The starting design was a 123-residue nanobody (VHH) that had no settled way of sitting on its target, the Cat operon transcriptional regulator from Eubacteriales. Every structure and every effect on binding described here was computed, and none was measured.

The target sequence, possibly a single domain of the protein, was: MELKQLEYFRAIVDAGTISGAARDLHMTQPPLSYQIKMLEEELQVPLFLRGKKRITLTEAGKTLYEQAGNLLMLSDLAKREVIKSSQSAFVNISLKKICF

The starting nanobody was: QVQLQESGGGLVQAGGSLRLSCAASGQTDSLNIMGWFRQAPGKEREFVALIHYIVDKTYYADSVQGRFTISRDNAETTVYLQMNSLKPEDTAVYYCAAAERGNARRPGDFDYWGQGTQVTVSS

Predicted complex (target, then binder):
Amino acid sequence: MELKQLEYFRAIVDAGTISGAARDLHMTQPPLSYQIKMLEEELQVPLFLRGKKRITLTEAGKTLYEQAGNLLMLSDLAKREVIKSSQSAFVNISLKKICF
Amino acid sequence: QVQLQESGGGLVQAGGSLRLSCAASGQTDSLNIMGWFRQAPGKEREFVALIHYIVDKTYYADSVQGRFTISRDNAETTVYLQMNSLKPEDTAVYYCAAAERGNARRPGDFDYWGQGTQVTVSS
């Protein structure tokens, strides 16, 4: 499971359509759809409900949306910690929920 | 095109409760997020609470967590903010906001705004 796939998944949910996410990511739809298919195959669960005009999530999809958000936030924090370590600063690592 | 209309603001004593309503009209099917921001005099507009419609989740600012509850009606055209245990620091103009994008977080990310409703909490 790749961090990039999690970014793609959240972008689709946030845009509400695959075409909207492709536009936001400056991609075409086929590679985006392929990466989501690969993600569903790895997890062995569907993430989206079929037959809906706008994106609708399964319960697994809702769980992944939250977990992907946490993982991407932690990845960003880790990058910032690495950069700050070159400045000889102590950093207090704290996992916080993302506020809206 | 979406129009938002707030109601329910007013004057209340500390410890009291108010319920704000936001009625959405127009092309509401395109909305992914609805919620509330507030602005106290001399301060920037700040996040209060949101409903994310696709993931069916609610989110709250730390300062209101446990005291405020955001909800929606069954038709999903009206959003409510139940404000309990109100404090003088909750005094602000409360704005209903809506966005077509599910990653909207900052005021600038929101496509539609209500006119605002004043909430005043006296000591």
């Amino acid at each position: 499971m790749e961090l990039k796939q999690l970014e793609y998944f959240r972008a689709i949910v946030d845009a509400g359509t695959i075409s909207g996410a492709a536009r936001d990511l400056h991609m075409t739809q086929p590679p985006l759809s392929y990466q989501i298919k690969m993600l569903e195959e790895e997890l062995q669960v569907p993430l989206f409900l079929r037959g809906k005009k706008r994106i609708t999530l399964t319960e697994a999809g809702k769980t992944l949306y939250e977990q992907a958000g946490n993982l991407l936030m932690l990845s960003d924090l880790a990058k910032r910690e690495v950069i700050k370590s070159s400045q000889s600063a102590f950093v207090n690592i704290s996992l916080k929920k993302i506020c809206f | 095109q979406v129009q938002l209309q707030e109601s329910g603001g007013g004057l209340v004593q500390a410890g009291g409760s108010l319920r704000l309503s936001c009625a959405a009209s127009g092309q509401t099917d395109s909305l992914n997020i609805m919620g509330w921001f507030r602005q106290a005099p001399g301060k920037e507009r700040e996040f209060v609470a949101l409903i994310h419609y696709i993931v069916d989740k609610t989110y709250y600012a730390d300062s209101v967590q446990g005291r405020f509850t955001i909800s929606r009606d069954n038709a999903e055209t009206t959003v409510y903010l139940q404000m309990n245990s109100l404090k003088p620091e909750d005094t602000a103009v409360y704005y209903c906001a809506a966005a077509e994008r599910g990653n909207a977080r900052r005021p600038g990310d929101f496509d539609y705004w209500g006119q605002g409703t004043q909430v005043t909490v006296s000591s």

Residues are numbered sequentially along each chain, without an antibody numbering scheme, and mutations always refer to the binder.

The first step paired S30G in CDR1 with K57R in CDR2. Without a settled pose, neither original residue had an identifiable partner. The variant was predicted to bind about as well as the starting design, which remained the running best. Its placement was still uncertain, so removing a small side chain and exchanging one positive group for another revealed little about the interface.

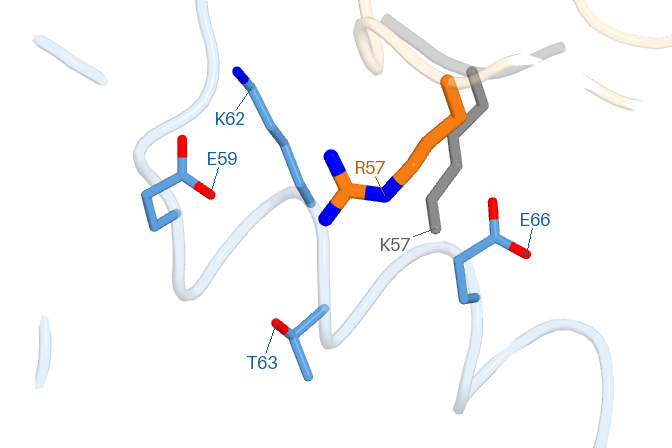
K57R is shown near target E59, K62, T63 and E66, with the old side chain gray, the new one orange and target residues blue. Dashes in these pictures mark polar contacts in a single prediction; the description keeps to bonds found in a majority of the models.

Next, N103Y put a large aromatic ring in place of a CDR3 asparagine whose contacts were likewise unknown. The binder bearing it was expected to stick less well than the running best. It could not be placed reliably either, which left the loss without a structural explanation.

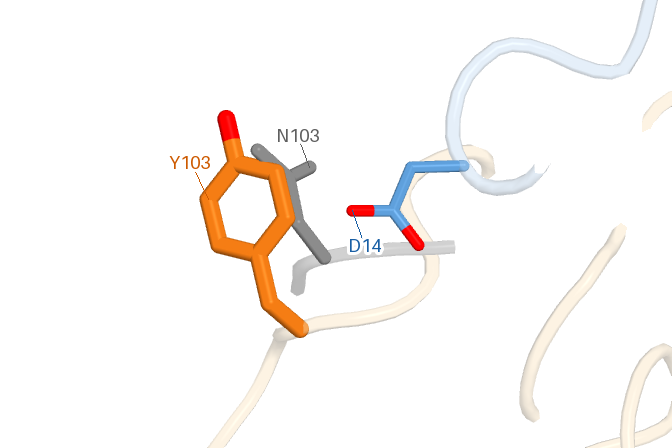
N103Y is shown beside target D14.

I33A shortened a CDR1 isoleucine, also without assignable contacts, to a methyl group. I read this as a predicted gain for binding, and it became the running best. The nanobody now adopted a definite pose, although A33 itself made no lasting contact with the target. The benefit was probably indirect, with less bulk perhaps letting the binding loops settle differently.

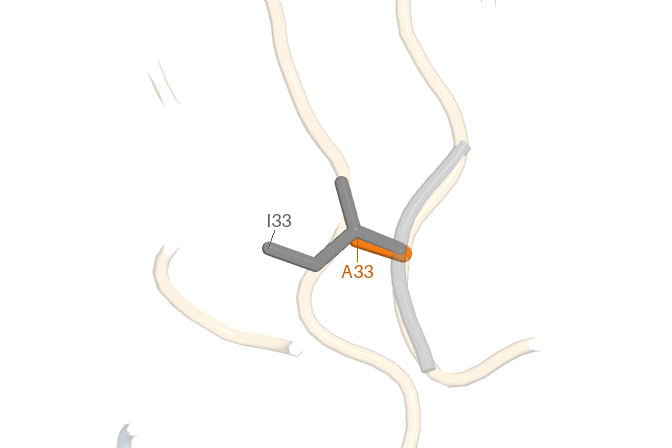
I33A is shown with the old binder laid onto the new pose and no target residue close enough to draw.

E100D removed a methylene from a CDR3 glutamate that grazed target A15 and T17. The variant was predicted to show weaker binding than the running best, and its pose became uncertain. Since the charge was unchanged, the reach of the side chain or its influence on loop shape presumably mattered.

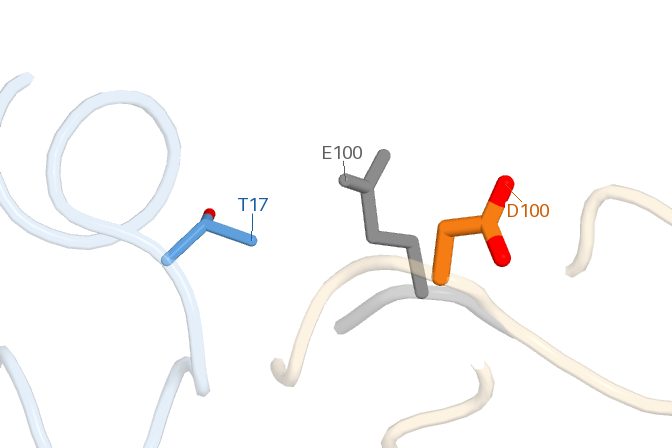
E100D is shown near target T17, with the variant laid onto the earlier design's pose.

The following step combined D29T and L31Y in CDR1. Binder D29 had a backbone hydrogen bond to target R54, which binder L31 only brushed. The double mutant was modelled as sticking far worse than the running best, and it had no dependable placement. Losing a negative charge near the basic target loop containing K53 and R54 may have hurt, but neither mutation was tested alone.

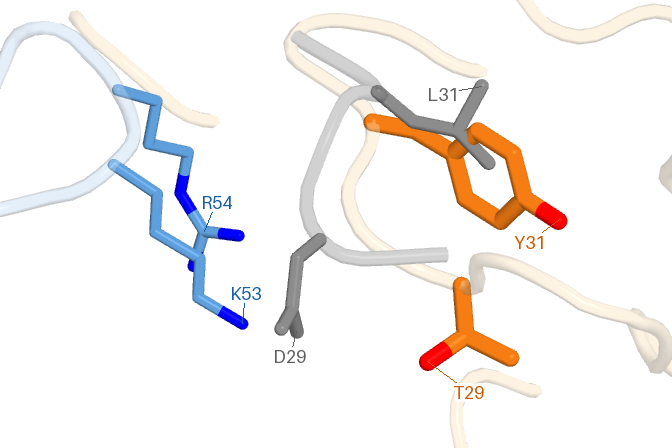
D29T and L31Y are shown near target K53 and R54, with the variant laid onto the earlier design's pose.

L31Y was then paired with N103D in CDR3. Binder L31 lay lightly against target R54, while binder N103 rested on target D14 and shared a backbone-to-backbone hydrogen bond with it. The pair amounted to a computed gain for binding, and both mutations joined I33A in the running best. Y31 made a backbone hydrogen bond to target R54, and D103 kept the asparagine's contacts despite bringing a like charge close to target D14. The new bond may have helped, though the credit could not be divided. Tyrosine at 31 was evidently acceptable here, which cast more suspicion on D29T in the previous step.

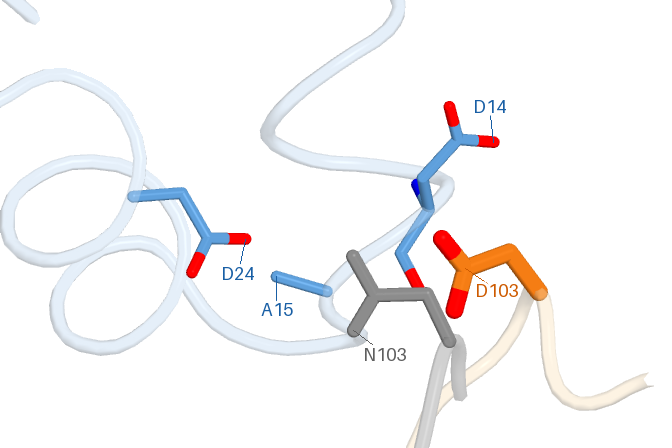
N103D is shown with target D14, A15 and D24.

N32R lengthened a CDR1 residue that had only glancing contact with target G16 and R54. The variant was expected to bind far more weakly than the running best, and no reliable pose emerged. A long, positive side chain may have crowded this target loop or been repelled by its R54. Light contact need not mean spare room.

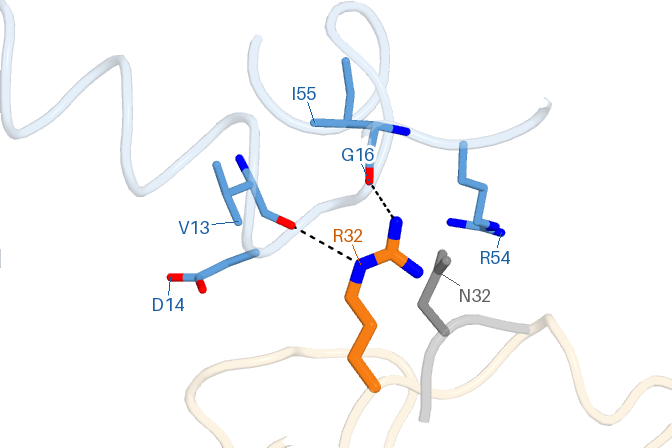
N32R is shown with target V13, D14, G16, R54 and I55.

R101T and G102T changed neighboring CDR3 residues. Binder R101 lay against target A15 and formed a salt bridge with target D24, while the backbone of binder G102 was hydrogen-bonded to that of target D14. The binder carrying both threonines was predicted to hold on far less well than the running best. Its pose was no longer defined. Either the lost charge or a branched residue in place of flexible glycine could have been responsible.

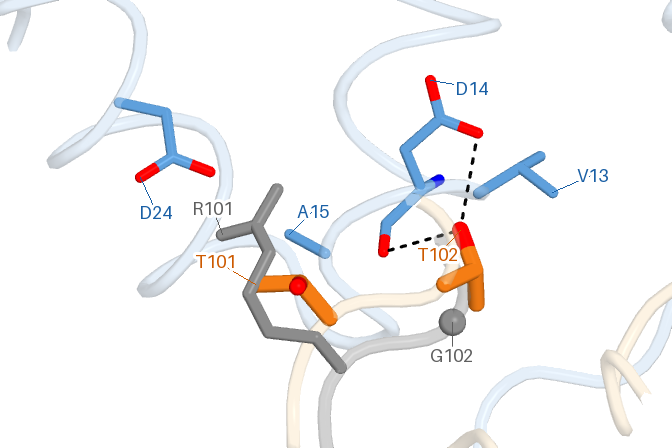
R101T and G102T are shown with target V13, D14, A15 and D24.

R101I changed only the arginine that touched target A15 and paired with target D24. As I read the prediction, this was a large loss for binding against the running best. Again the nanobody could not be placed with confidence. Isoleucine offers a nonpolar surface but neither the reach nor the charge of arginine, which suggested that the salt bridge helped anchor CDR3.

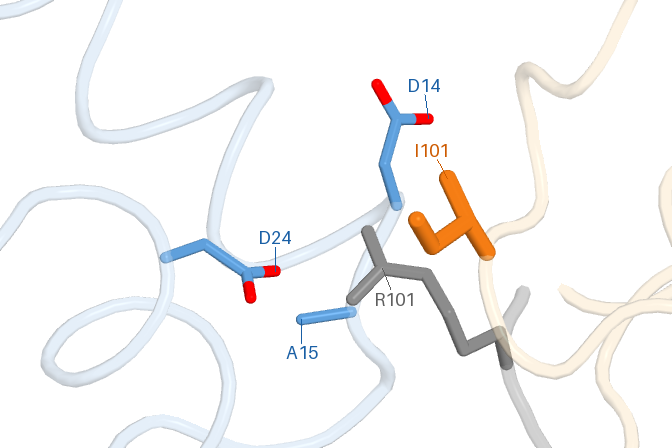
R101I is shown with target D14, A15 and D24.

In CDR2, H52R replaced a histidine that had no persistent contact with the target. The variant was predicted to show far stronger binding than the running best and took its place. R52 had no consistent target partner either, so direct contacts did not explain the gain. Arginine might have supported the loop conformation or improved the longer-range electrostatics.

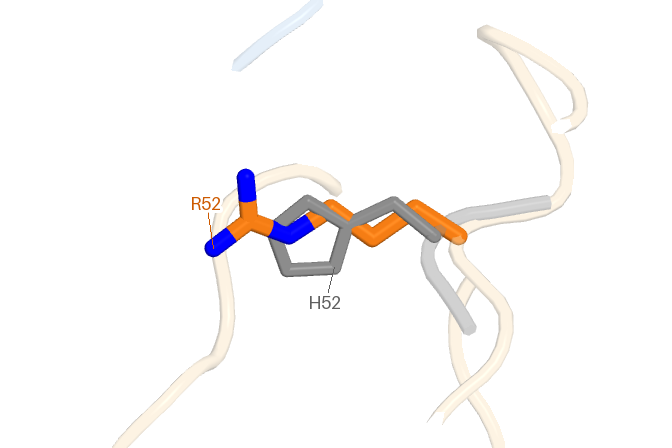
H52R is shown with no target residue close enough to draw.

D56T altered a CDR2 aspartate that formed a salt bridge with target K62. The binder bearing it was computed to stick far worse than the running best. T56 found no stable partner, and neighboring binder K57 stopped packing against target E66. Removing the charge apparently loosened this stretch of CDR2 from the target helix.

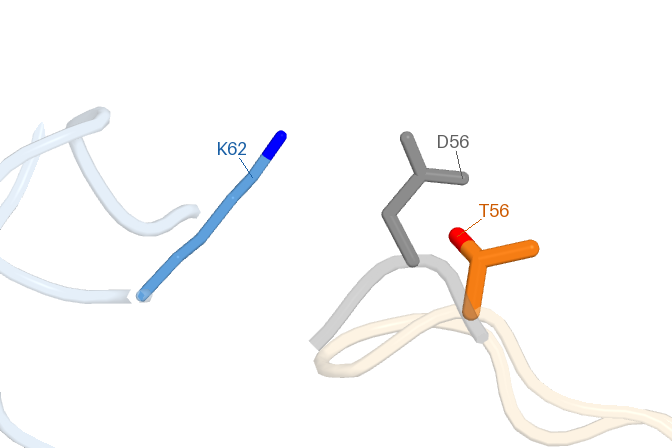
D56T is shown beside target K62.

K57I replaced that neighboring lysine, which both leaned on target E66 and formed a salt bridge with it. I took the result as a predicted loss for binding relative to the running best. I57 made no sustained contact, probably because a short, nonpolar side chain had little to offer a glutamate.

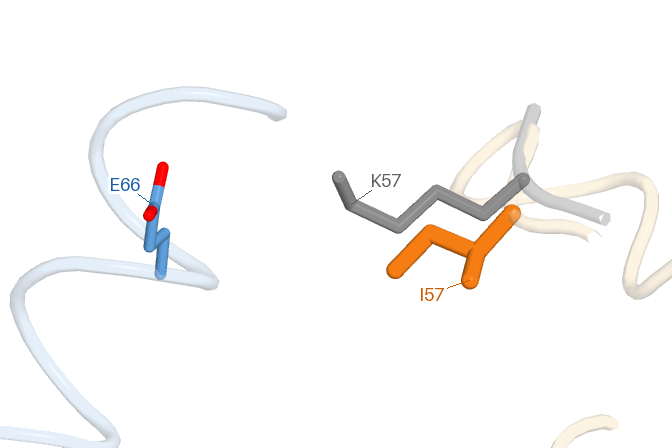
K57I is shown beside target E66.

D56E lengthened the acidic side chain that paired with target K62. The variant was expected to bind on par with the running best, so aspartate was retained. E56 preserved the salt bridge and also nestled against the lysine. Together with D56T, this suggested that negative charge mattered more here than exact length.

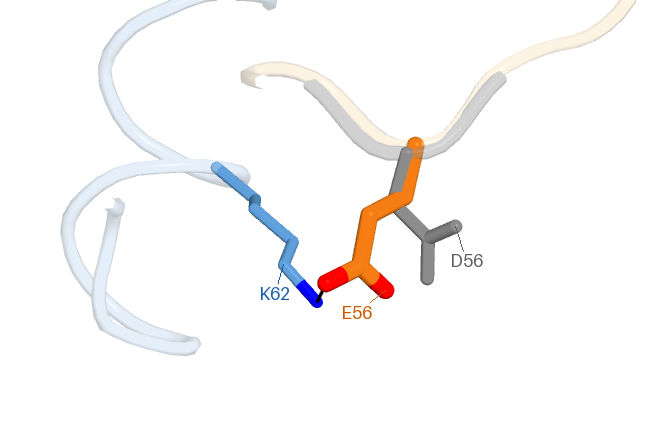
D56E is shown beside target K62.

G102A added a methyl group to the CDR3 glycine whose backbone bonded to that of target D14. In the model, this binder stuck far less well than the running best. Yet A102 kept the hydrogen bond and added packing against target D14, so the contacts did not account for the loss. Glycine can adopt backbone angles that are costly for other residues, and the loop may have depended on that freedom.

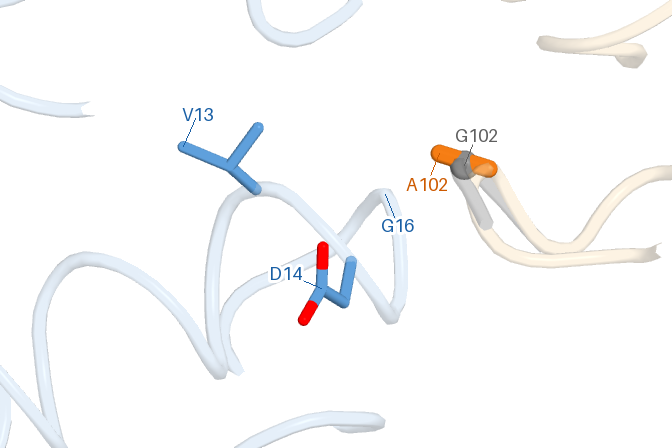
G102A is shown with target V13, D14 and G16.

I54L moved the branch point of a CDR2 side chain that sat against target V13, I55 and L57. To my reading, it was a large computed loss for binding compared with the running best. Binder L54 still touched target V13 and I55 but no longer L57. Binder D56 also lost its salt bridge to target K62, and binder K57 its packing on target E66. The shape of isoleucine seemed both to fit this hydrophobic patch and to position the charged residues that followed it.

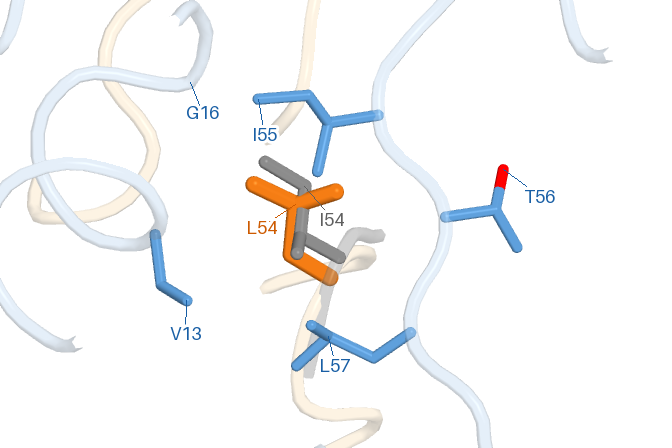
I54L is shown with target V13, G16, I55, T56 and L57.

Another step combined G102Y with D103N, which restored the original asparagine. Both outgoing residues were hydrogen-bonded to target D14 backbone to backbone, and binder D103 also pressed against it despite their like charges. The variant was predicted to bind far more weakly than the running best and had no clear pose. Given the result with alanine, tyrosine at 102 was the likelier cause, although the reversion could have contributed.

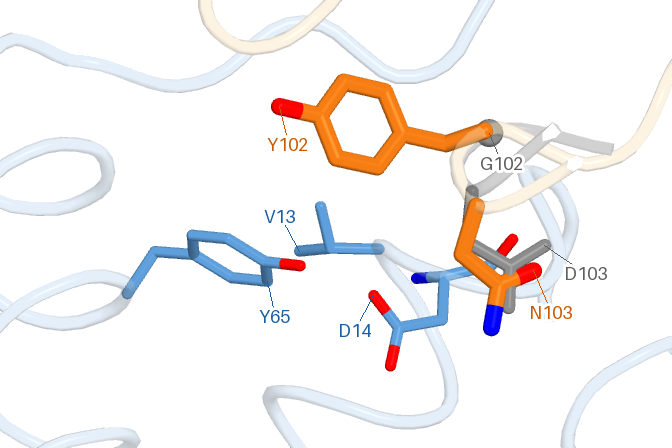
G102Y and D103N are shown with target V13, D14 and Y65.

I54H put a polar ring in place of the isoleucine lying on target V13, I55 and L57. The binder bearing it was expected to stick far worse than the running best. Of those partners, H54 kept only V13, and binder K57 again lost its packing against target E66. As with leucine, a poorer fit to the patch appeared to disturb the nearby part of CDR2.

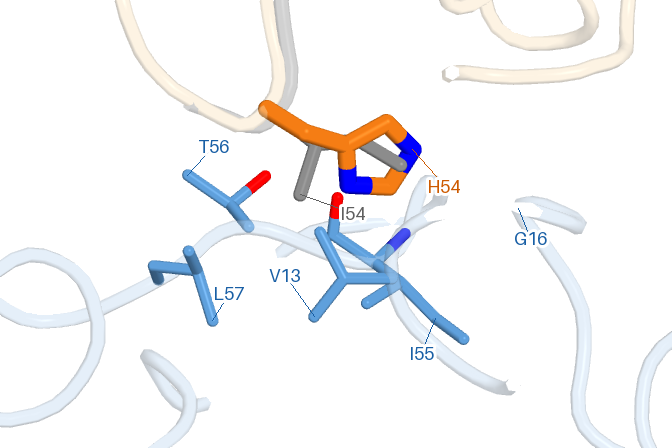
I54H is shown with target V13, G16, I55, T56 and L57.

The best design overall carried L31Y, I33A, H52R and N103D. It was predicted to bind far better than the starting nanobody, and its interface was modelled with moderate confidence.

Its sequence was: QVQLQESGGGLVQAGGSLRLSCAASGQTDSYNAMGWFRQAPGKEREFVALIRYIVDKTYYADSVQGRFTISRDNAETTVYLQMNSLKPEDTAVYYCAAAERGDARRPGDFDYWGQGTQVTVSS

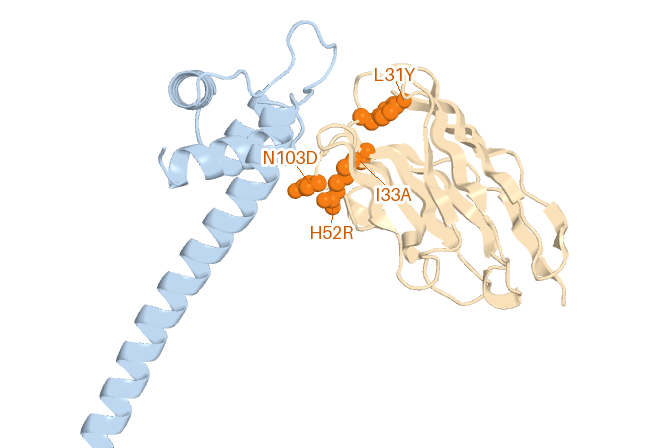
The whole final complex is shown with the target pale blue, the binder pale orange and the side chains that differ from the start as orange spheres.

For this target, the predictions favored a CDR2 that combined a close hydrophobic fit with complementary charges. That meant isoleucine at binder position 54 against target V13, I55 and L57, an acidic residue at binder 56 for target K62, and a positive residue at binder 57 for target E66. In CDR3 they favored R101 reaching target D24 and glycine at 102, with the backbone of 102 and 103 bonded to target D14. Binder D29 lay against target K53, and binder Y31 made its backbone hydrogen bond to target R54. Binder V55 against target Y65 and a salt bridge from framework E76 to target R54 completed the interface, though neither was varied.

Away from direct contact, the predictions preferred a small alanine at binder 33 and arginine at 52. They argued against removing the binder's charges at 56, 57 or 101, shortening E100, placing arginine at 32, or adding even a small side chain at 102. At 54, both a polar ring and a substitute as similar as leucine were predicted to be costly.